Side-chain replacements at an antibody interface with WbnH

WbnH is an acetyltransferase of O-antigen biosynthesis from Gammaproteobacteria. The site addressed here by an antibody Fv spans helix and strand surfaces and a connecting loop, where leucines and isoleucines lie among polar and charged residues. All structures and outcomes are computed, not measured, so every effect on binding should be read as a prediction.

The target sequence is: MNKIEINPSLIKELLEKVDNEFQPRLSSKVNLTEYACKLNDKAVLFVELDKEILIGLCAVYMSDRIQLQAYLSMLAVDPEYRGKGFAKKLILDMESTVRDNGFKTIRLEVYKTNEGALSMYLKLNYIIIDSTENSIFLQKEF

The starting Fv is: VH: QITLKESGPTLVKPTQTLTLTCTFSGFSLNPSRITISWIRQPPGKALEWLASIYVTEFAHYNPSLKSRLTVTKDTSKNQVVLTMTNMDPVDTATYYCARLYKQSFVYWGQGTLVTVSS VL: DIQMTQSPSSLSTSVGDRVTITCRASQDNDNPVAWYQQKPGKAPKLLIYDTDKLQSGVASRFSGSGSGTDFTFTISSLQPEDVATYFCQQMDGFTATFGQGTKLEIK

Here is the predicted structure of the unmutated complex.
């Protein structure tokens, strides 16, 4: 599978557009420039572009070859492009790649307050497996 | 085999609090990952979803009844407990616990009829 | 807030007949529908999940179909043991909503 390379500044710009939707804000927990670079360097990326504008991003770590467990680190869709099925499409593309590369599970974390995302993952047959004070962990098995 | 069984009082007076226990067994999965829902059915009427509890401390409730409902899970006992306050005769129904899995209620308990009358 | 409306509310037909029950969601939320059978005095039993998939151990005469807001449950050839009330159900986020039921009787 060919990795998509994109300019990390485009990733950062998208993350800035969605930053305030996190509680607490994503930028209060991580440096967005460093995080965008890490995703671009270490994750497998799935993107949606409108011409030259990054409108959707799914970033998954596929480095755990012992547990064969992928970790979905980021899913973001430009607020002006929501409601068009881009998030679902990005997740389904990511799942196909993860499965085709022999991984057995995908795991992810969602804030408890993000009921929209939780509902979406449950609809896509992810199962809630754990929680912390602020977060829910979900998993899908192939 | 997955099994679910409801237990608790069958007669409750108006204004009292109802407490029902769902005991589940036969799962190979960690009990904390077993989503249990409560659903009731008044005699001759439709099913009404009350609440679902996913993992410890993560539950959702029917908005019209939310102020009266509490659901908790005790993974050490494989039990889910429903508490419903201020019972009224209109709450007379058969109460079921059920396993919610992938958008459907796959396994159901036999149900327990709870009558609310003086 | 999604409502599920079933049609018809009751149905009386003959052994061997094809039975069709419909369920309409008040909004299209891109969610699947499940169908349940409930016999008098018994808990509901899941027959169809994910709109069109047959639950394990369920007879092949039962089927489901549909998309959007319109869903259909079919019994291809009615048997005496199929006398029951049938319900559709859909999730909307964390909320579960049931149809009001269709009572099926044999003439």
């Amino acid at each position: 599978m060919n990795k998509i390379e994109i300019n990390p500044s485009l990733i950062k710009e998208l993350l800035e557009k969605v930053d305030n939707e996190f509680q607490p804000r994503l930028s209060s927990k991580v440096n967005l420039t460093e995080y965008a670079c890490k995703l671009n360097d270490k994750a497998v990326l799935f993107v949606e572009l409108d011409k030259e504008i990054l409108i959707g991003l799914c970033a998954v770590y596929m480095s755990d070859r012992i547990q064969l467990q992928a970790y979905l680190s980021m899913l973001a869709v430009d607020p002006e492009y929501r409601g068009k099925g881009f998030a679902k499409k990005l997740i389904l593309d990511m799942e196909s790649t993860v499965r085709d590369n022999g991984f057995k599970t995908i795991r992810l974390e969602v804030y408890k307050t993000n009921e929209g995302a939780l509902s979406m993952y449950l609809k896509l047959n992810y199962i809630i497996i754990d929680s912390t004070e602020n977060s829910i962990f979900l998993q899908k098995e192939f | 085999q997955i099994t679910l069984k409801e237990s608790g009082p069958t007669l409750v007076k108006p204004t009292q609090t109802l407490t029902l226990t769902c005991t589940f067994s036969g799962f190979s999965l960690n009990p904390s990952r077993i989503t249990i829902s409560w659903i009731r059915q008044p005699p001759g009427k439709a099913l009404e979803w009350l609440a679902s509890i996913y993992v410890t401390e993560f539950a959702h409730y029917n908005p019209s009844l939310k102020s009266r409902l509490t659901v908790t899970k005790d993974t050490s006992k494989n039990q889910v407990v429903l508490t419903m306050t201020n019972m009224d005769p209109v709450d007379t129904a058969t109460y079921y616990c059920a396993r919610l899995y992938k958008q459907s209620f796959v396994y159901w308990g036999q149900g327990t009829l709870v009558t609310v009358s003086s | 807030d999604i409502q599920m409306t079933q049609s018809p509310s009751s149905l009386s037909t003959s052994v061997g007949d094809r039975v069709t029950i419909t369920c309409r969601a008040s909004q299209d939320n891109d969610n699947p529908v499940a169908w349940y059978q409930q016999k008098p005095g018994k808990a509901p039993k899941l027959l169809i999940y994910d709109t069109d998939k047959l639950q394990s151990g369920v007879a092949s005469r039962f089927s489901g179909s549909g998309s959007g807001t319109d869903f259909t449950f079919t019994i291809s050839s009615l048997q005496p043991e199929d006398v029951a009330t049938y319900f559709c159900q859909q999730m909307d986020g964390f909320t579960a909503t049931f149809g009001q039921g269709t009572k099926l009787e044999i003439k």

Numbering runs sequentially along each chain and follows no antibody scheme. Each candidate is made from, and compared with, the current lead, initially the starting Fv.

The first candidate combines heavy-chain p.Tyr54Ile and p.Phe58Lys in CDR-H2, where Tyr54 rests against target Leu122 and Ile128, and Phe58 against target Leu118, Ile128 and Ile136. It is predicted to bind far worse. No reliable complex emerges, plausibly because this hydrophobic patch loses its aromatic cover and gains a charged neighbour.

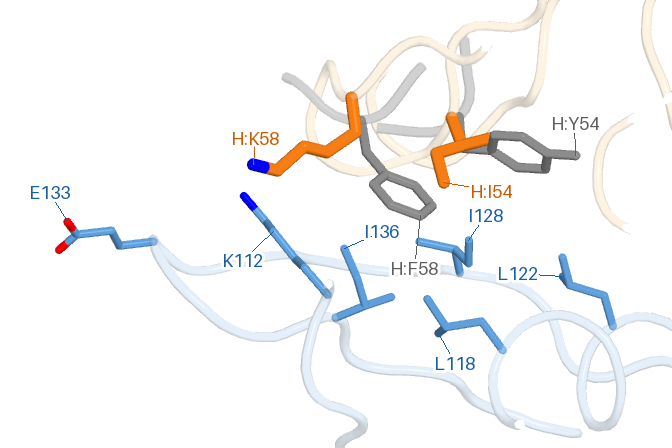
Heavy-chain p.Tyr54Ile and p.Phe58Lys are laid onto the earlier pose near target Leu118, Leu122, Ile128 and Ile136, with old side chains gray, new ones orange and target residues blue. The close-ups each come from a single predicted structure, whose polar contacts are dashed; a bond that most other predictions lack is treated as absent in the text.

In CDR-H3, heavy-chain p.Tyr101His changes a ring that lies on target Ile127. This candidate is expected to be a stronger binder and becomes the current lead. Histidine only grazes Ile127, so the contacts do not explain the gain, although a smaller ring may be easier to accommodate.

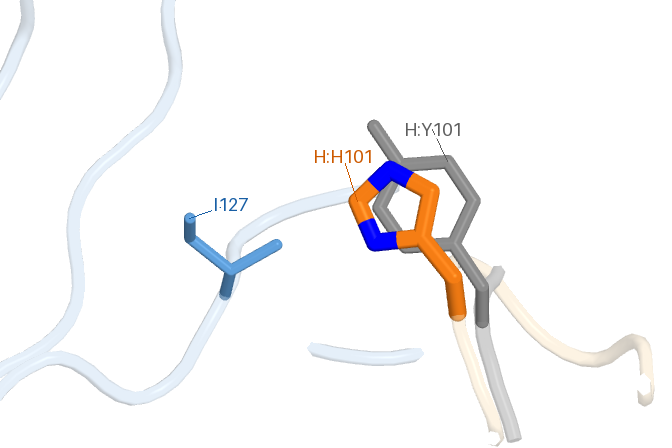
Heavy-chain p.Tyr101His is shown beside target Ile127.

Heavy-chain p.Phe58Leu replaces the ring covering target Leu118, Ile128 and Ile136 with a branched side chain. Binding is predicted to be worse. Leucine retains the isoleucines but misses Leu118. Heavy-chain Val55 also leaves target Ile128, while target Glu115 loses its hydrogen bond with heavy-chain His60 and its contact with light-chain Phe94. The broader ring probably helps to seat the surrounding loops.

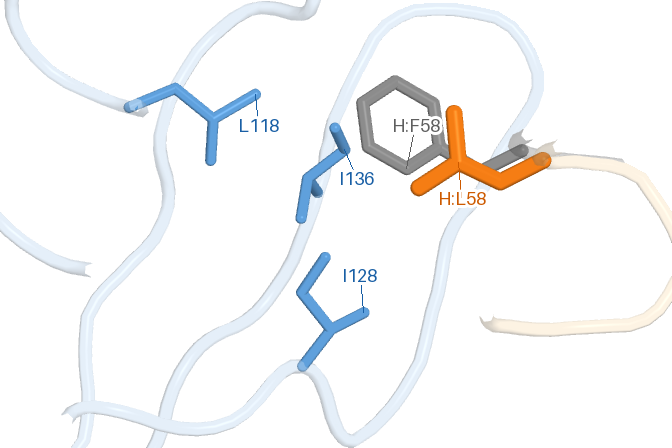
Heavy-chain p.Phe58Leu is shown with target Leu118, Ile128 and Ile136.

The adjacent replacement, heavy-chain p.Glu57Ile, alters a residue that only brushes target Lys112 and Ser131. The candidate is expected to be a much weaker binder and has no dependable placement on the target. Such faint contacts hardly account for the loss, but glutamate may complement the lysine's charge or suit an exposed loop position.

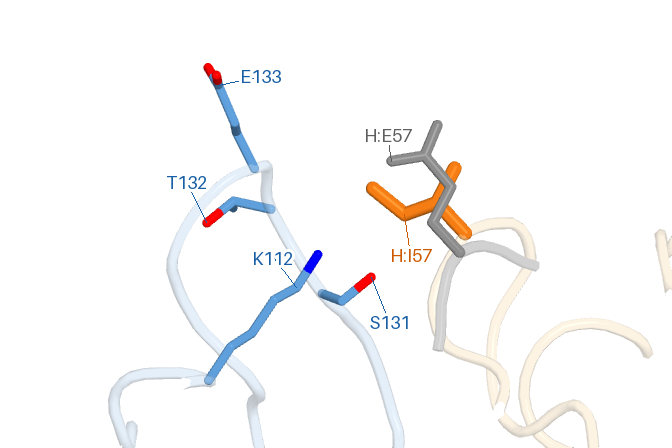
Heavy-chain p.Glu57Ile is shown near target Lys112, Ser131, Thr132 and Glu133.

Heavy-chain p.Phe58Trp enlarges the ring facing target Leu118, Ile128 and Ile136. This Fv is predicted to bind far worse, and its bound orientation is unresolved. Together with the leucine result, this suggests a space fitted to phenylalanine, where hydrophobic character alone is insufficient.

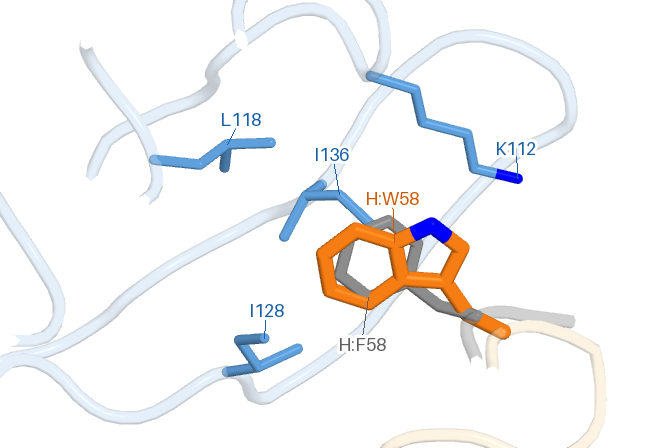
Heavy-chain p.Phe58Trp is shown among target Lys112, Leu118, Ile128 and Ile136.

The next candidate pairs light-chain p.Asp30Asn in CDR-L1 with p.Phe94Ile in CDR-L3. Asp30 lightly touches target Lys88 and Lys123, and Phe94 lies against target Glu115, Leu118 and Leu122. A much weaker binder is expected, with no well-defined complex. Removing a negative charge near lysines could be responsible, as could reducing coverage of the helix.

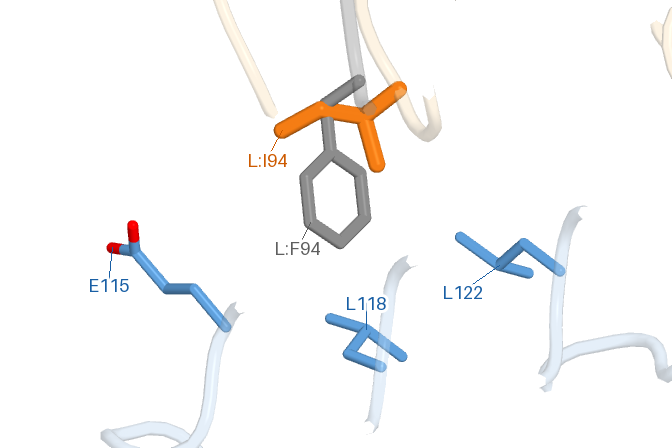
Light-chain p.Phe94Ile is shown with target Glu115, Leu118 and Leu122.

Heavy-chain p.Phe58Trp is then combined with light-chain p.Phe94Lys, changing both phenylalanines that meet at target Leu118. The pair is predicted to bind far worse and yields no trustworthy arrangement. Lysine seems ill suited to a leucine surface, but the tryptophan is already damaging alone, so the lysine's share is unknown.

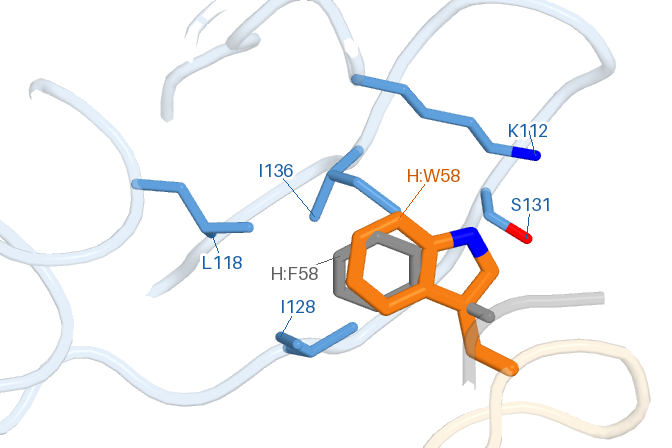
Heavy-chain p.Phe58Trp is shown near target Leu118, Ile128, Ser131 and Ile136.

Heavy-chain p.Arg33Tyr and p.Gln103Arg alter CDR-H1 and CDR-H3. Arg33 leans on target Ile129 near the like charge of target Arg107, while Gln103 skims target Leu122 and Lys123. The result is expected to be a far weaker binder, without a settled binding mode. Any relief of repulsion may be outweighed by disturbed packing on Ile129 or by a new positive charge near Lys123.

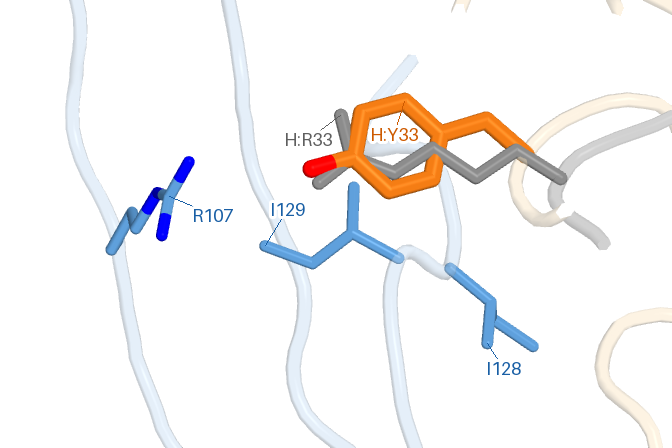
Heavy-chain p.Arg33Tyr is shown with target Arg107, Ile128 and Ile129.

Another candidate carries heavy-chain p.Val55Met and p.Lys102Tyr. Val55 in CDR-H2 sits against target Ile128 and Asp130, and Lys102 in CDR-H3 against target Asn125. Predicted binding is much worse, and new contacts cannot be assigned with confidence. Either bulkier side chain could obstruct a close approach.

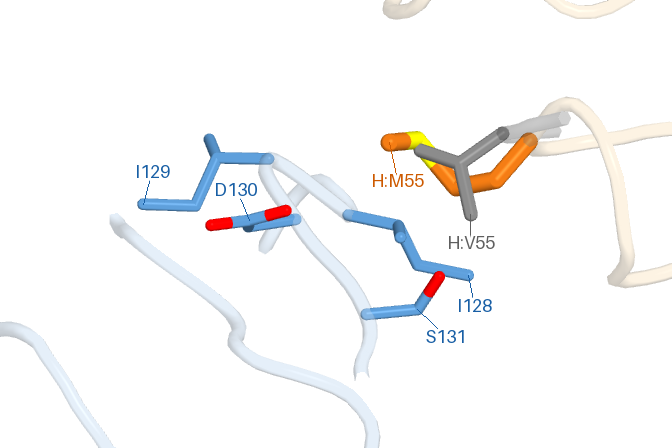
Heavy-chain p.Val55Met is shown along target Ile128 to Ser131.

Heavy-chain p.Val55His with light-chain p.Asp30Trp changes the same valine on target Ile128 and Asp130, along with the aspartate near target Lys88 and Lys123. This combination is predicted to bind far worse and finds no convincing fit. Crowding at the strand would agree with the methionine result, though loss of the acidic group is equally plausible.

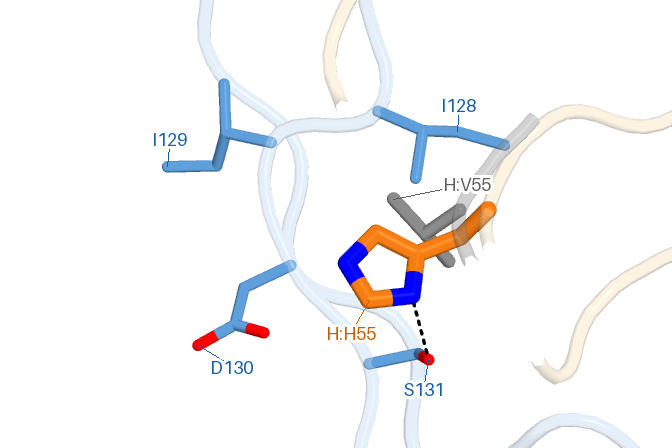
Heavy-chain p.Val55His is shown beside target Ile128, Ile129, Asp130 and Ser131.

Heavy-chain p.Gln103Asn is next paired with light-chain p.Asn31Trp. The glutamine scarcely reaches target Leu122 and Lys123, and the CDR-L1 asparagine rests on Lys123. The candidate is expected to be a much stronger binder and becomes the current lead, retaining heavy-chain His101. Heavy-chain Asn103 hydrogen-bonds to target Asn125 and the backbone of target Leu122, while light-chain Trp31 spreads across target Ser119, Leu122 and Lys123. The bond from heavy-chain His60 to target Glu115 is lost. The shorter amide seems well placed at the end of the helix, and the indole probably buries more of its surface, but neither replacement can be credited separately.

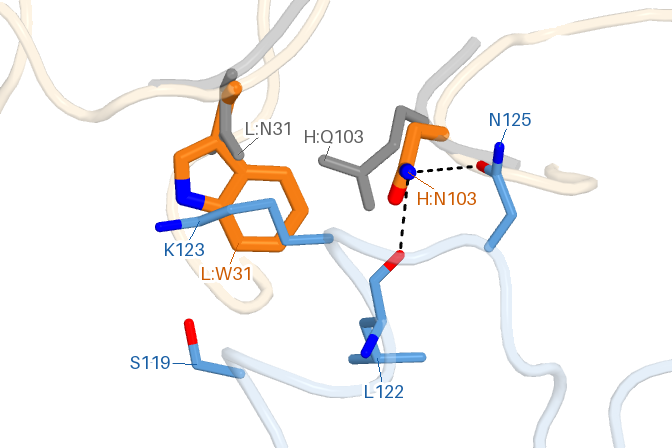
Light-chain p.Asn31Trp and heavy-chain p.Gln103Asn are shown with target Ser119, Leu122, Lys123 and Asn125.

Light-chain p.Trp31Tyr and p.Phe94Ile change the indole on target Ser119, Leu122 and Lys123 and the ring on target Leu118 and Leu122. The Fv is predicted to bind far worse. Tyrosine hydrogen-bonds to Ser119 and keeps Lys123 but loses Leu122, which isoleucine hardly reaches. Heavy-chain Phe58 gains target Lys112 and Leu118, while heavy-chain Val55 loses target Ile128. Uncovering Leu122 is a likely cost that the new contacts do not repay.

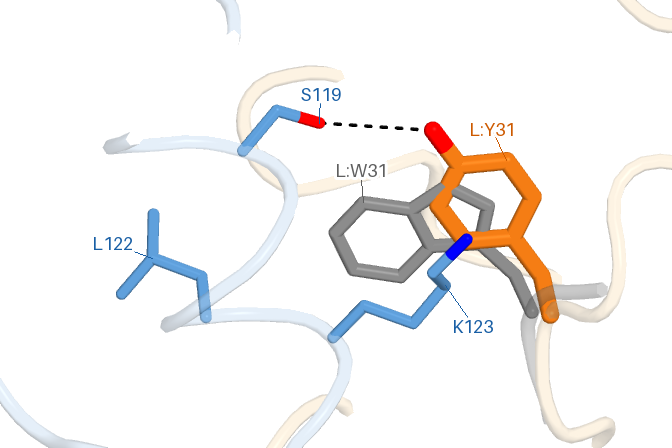
Light-chain p.Trp31Tyr is shown against target Ser119, Leu122 and Lys123.

Heavy-chain p.Tyr54Ile and p.Lys102Leu replace residues that now contact target Ile128 and Asn125, respectively. A far weaker binder is expected. Both contacts nevertheless persist, the leucine adds target Ile127, and light-chain Asp50 gains a hydrogen bond to Asn125. The contacts leave the loss unexplained, and show that added interactions need not improve a design.

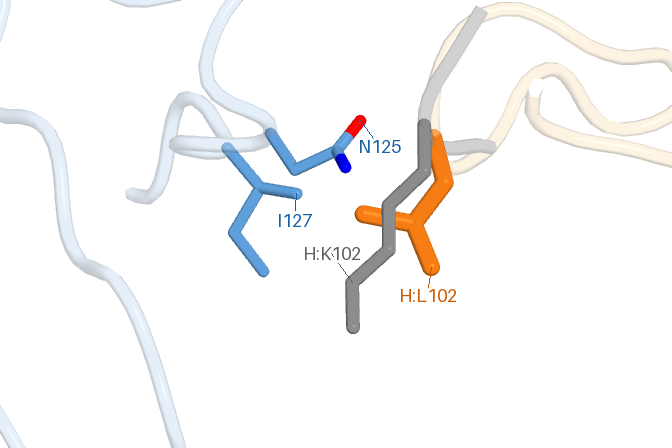
Heavy-chain p.Lys102Leu is shown with target Asn125 and Ile127.

Heavy-chain p.Thr56Asn alters a CDR-H2 residue with no persistent target contact. It is predicted to bind about as well as the current lead and is not carried forward. Asparagine hydrogen-bonds to target Asp130 and the backbone of target Ser131. Heavy-chain Val55 bonds to Ser131 through its own backbone but leaves target Ile128, which light-chain Phe94 now reaches, and heavy-chain Phe58 meets target Lys112. The new polar bonds may merely replace those made with water.

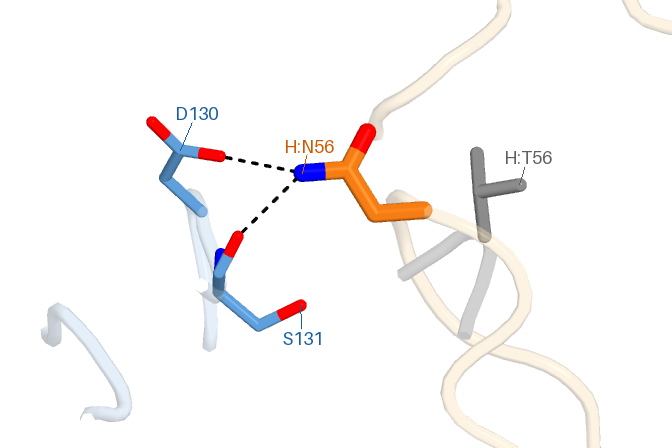
Heavy-chain p.Thr56Asn is shown near target Asp130 and Ser131.

The best design overall carries heavy-chain p.Tyr101His and p.Gln103Asn with light-chain p.Asn31Trp. It is predicted to bind far better than the starting Fv, with moderate confidence in the modelled interface.

Its sequence is: VH: QITLKESGPTLVKPTQTLTLTCTFSGFSLNPSRITISWIRQPPGKALEWLASIYVTEFAHYNPSLKSRLTVTKDTSKNQVVLTMTNMDPVDTATYYCARLHKNSFVYWGQGTLVTVSS VL: DIQMTQSPSSLSTSVGDRVTITCRASQDNDWPVAWYQQKPGKAPKLLIYDTDKLQSGVASRFSGSGSGTDFTFTISSLQPEDVATYFCQQMDGFTATFGQGTKLEIK

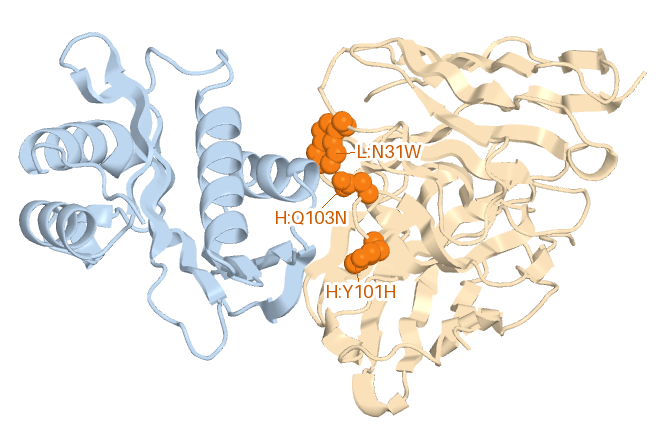
The whole final complex shows the target in pale blue, the binder in pale orange and the side chains that differ from the start as orange spheres.

The predictions favour aromatic cover of the target's hydrophobic patch. Light-chain Trp31 and Phe94 share the helix around target Leu122, while heavy-chain Tyr54, Val55 and Phe58 gather on target Ile128. The clearest preferences, from single heavy-chain replacements, are phenylalanine over leucine or tryptophan at 58, glutamate over isoleucine at 57, and histidine over tyrosine at 101, beside target Ile127. At the polar rim, the favoured design places a short amide at heavy-chain 103 against target Asn125, and light-chain Asp30 in a salt bridge with target Lys88.

On the less certain evidence of paired replacements, the predictions also favour keeping heavy-chain Arg33 on target Ile129 and heavy-chain Lys102 on target Asn125. They argue against enlarging heavy-chain Val55, removing the charge of light-chain Asp30, or exchanging the rings of heavy-chain Tyr54 and light-chain Phe94 for isoleucine. Extra hydrogen bonds around target Asp130 and Ser131 bring no evident predicted benefit.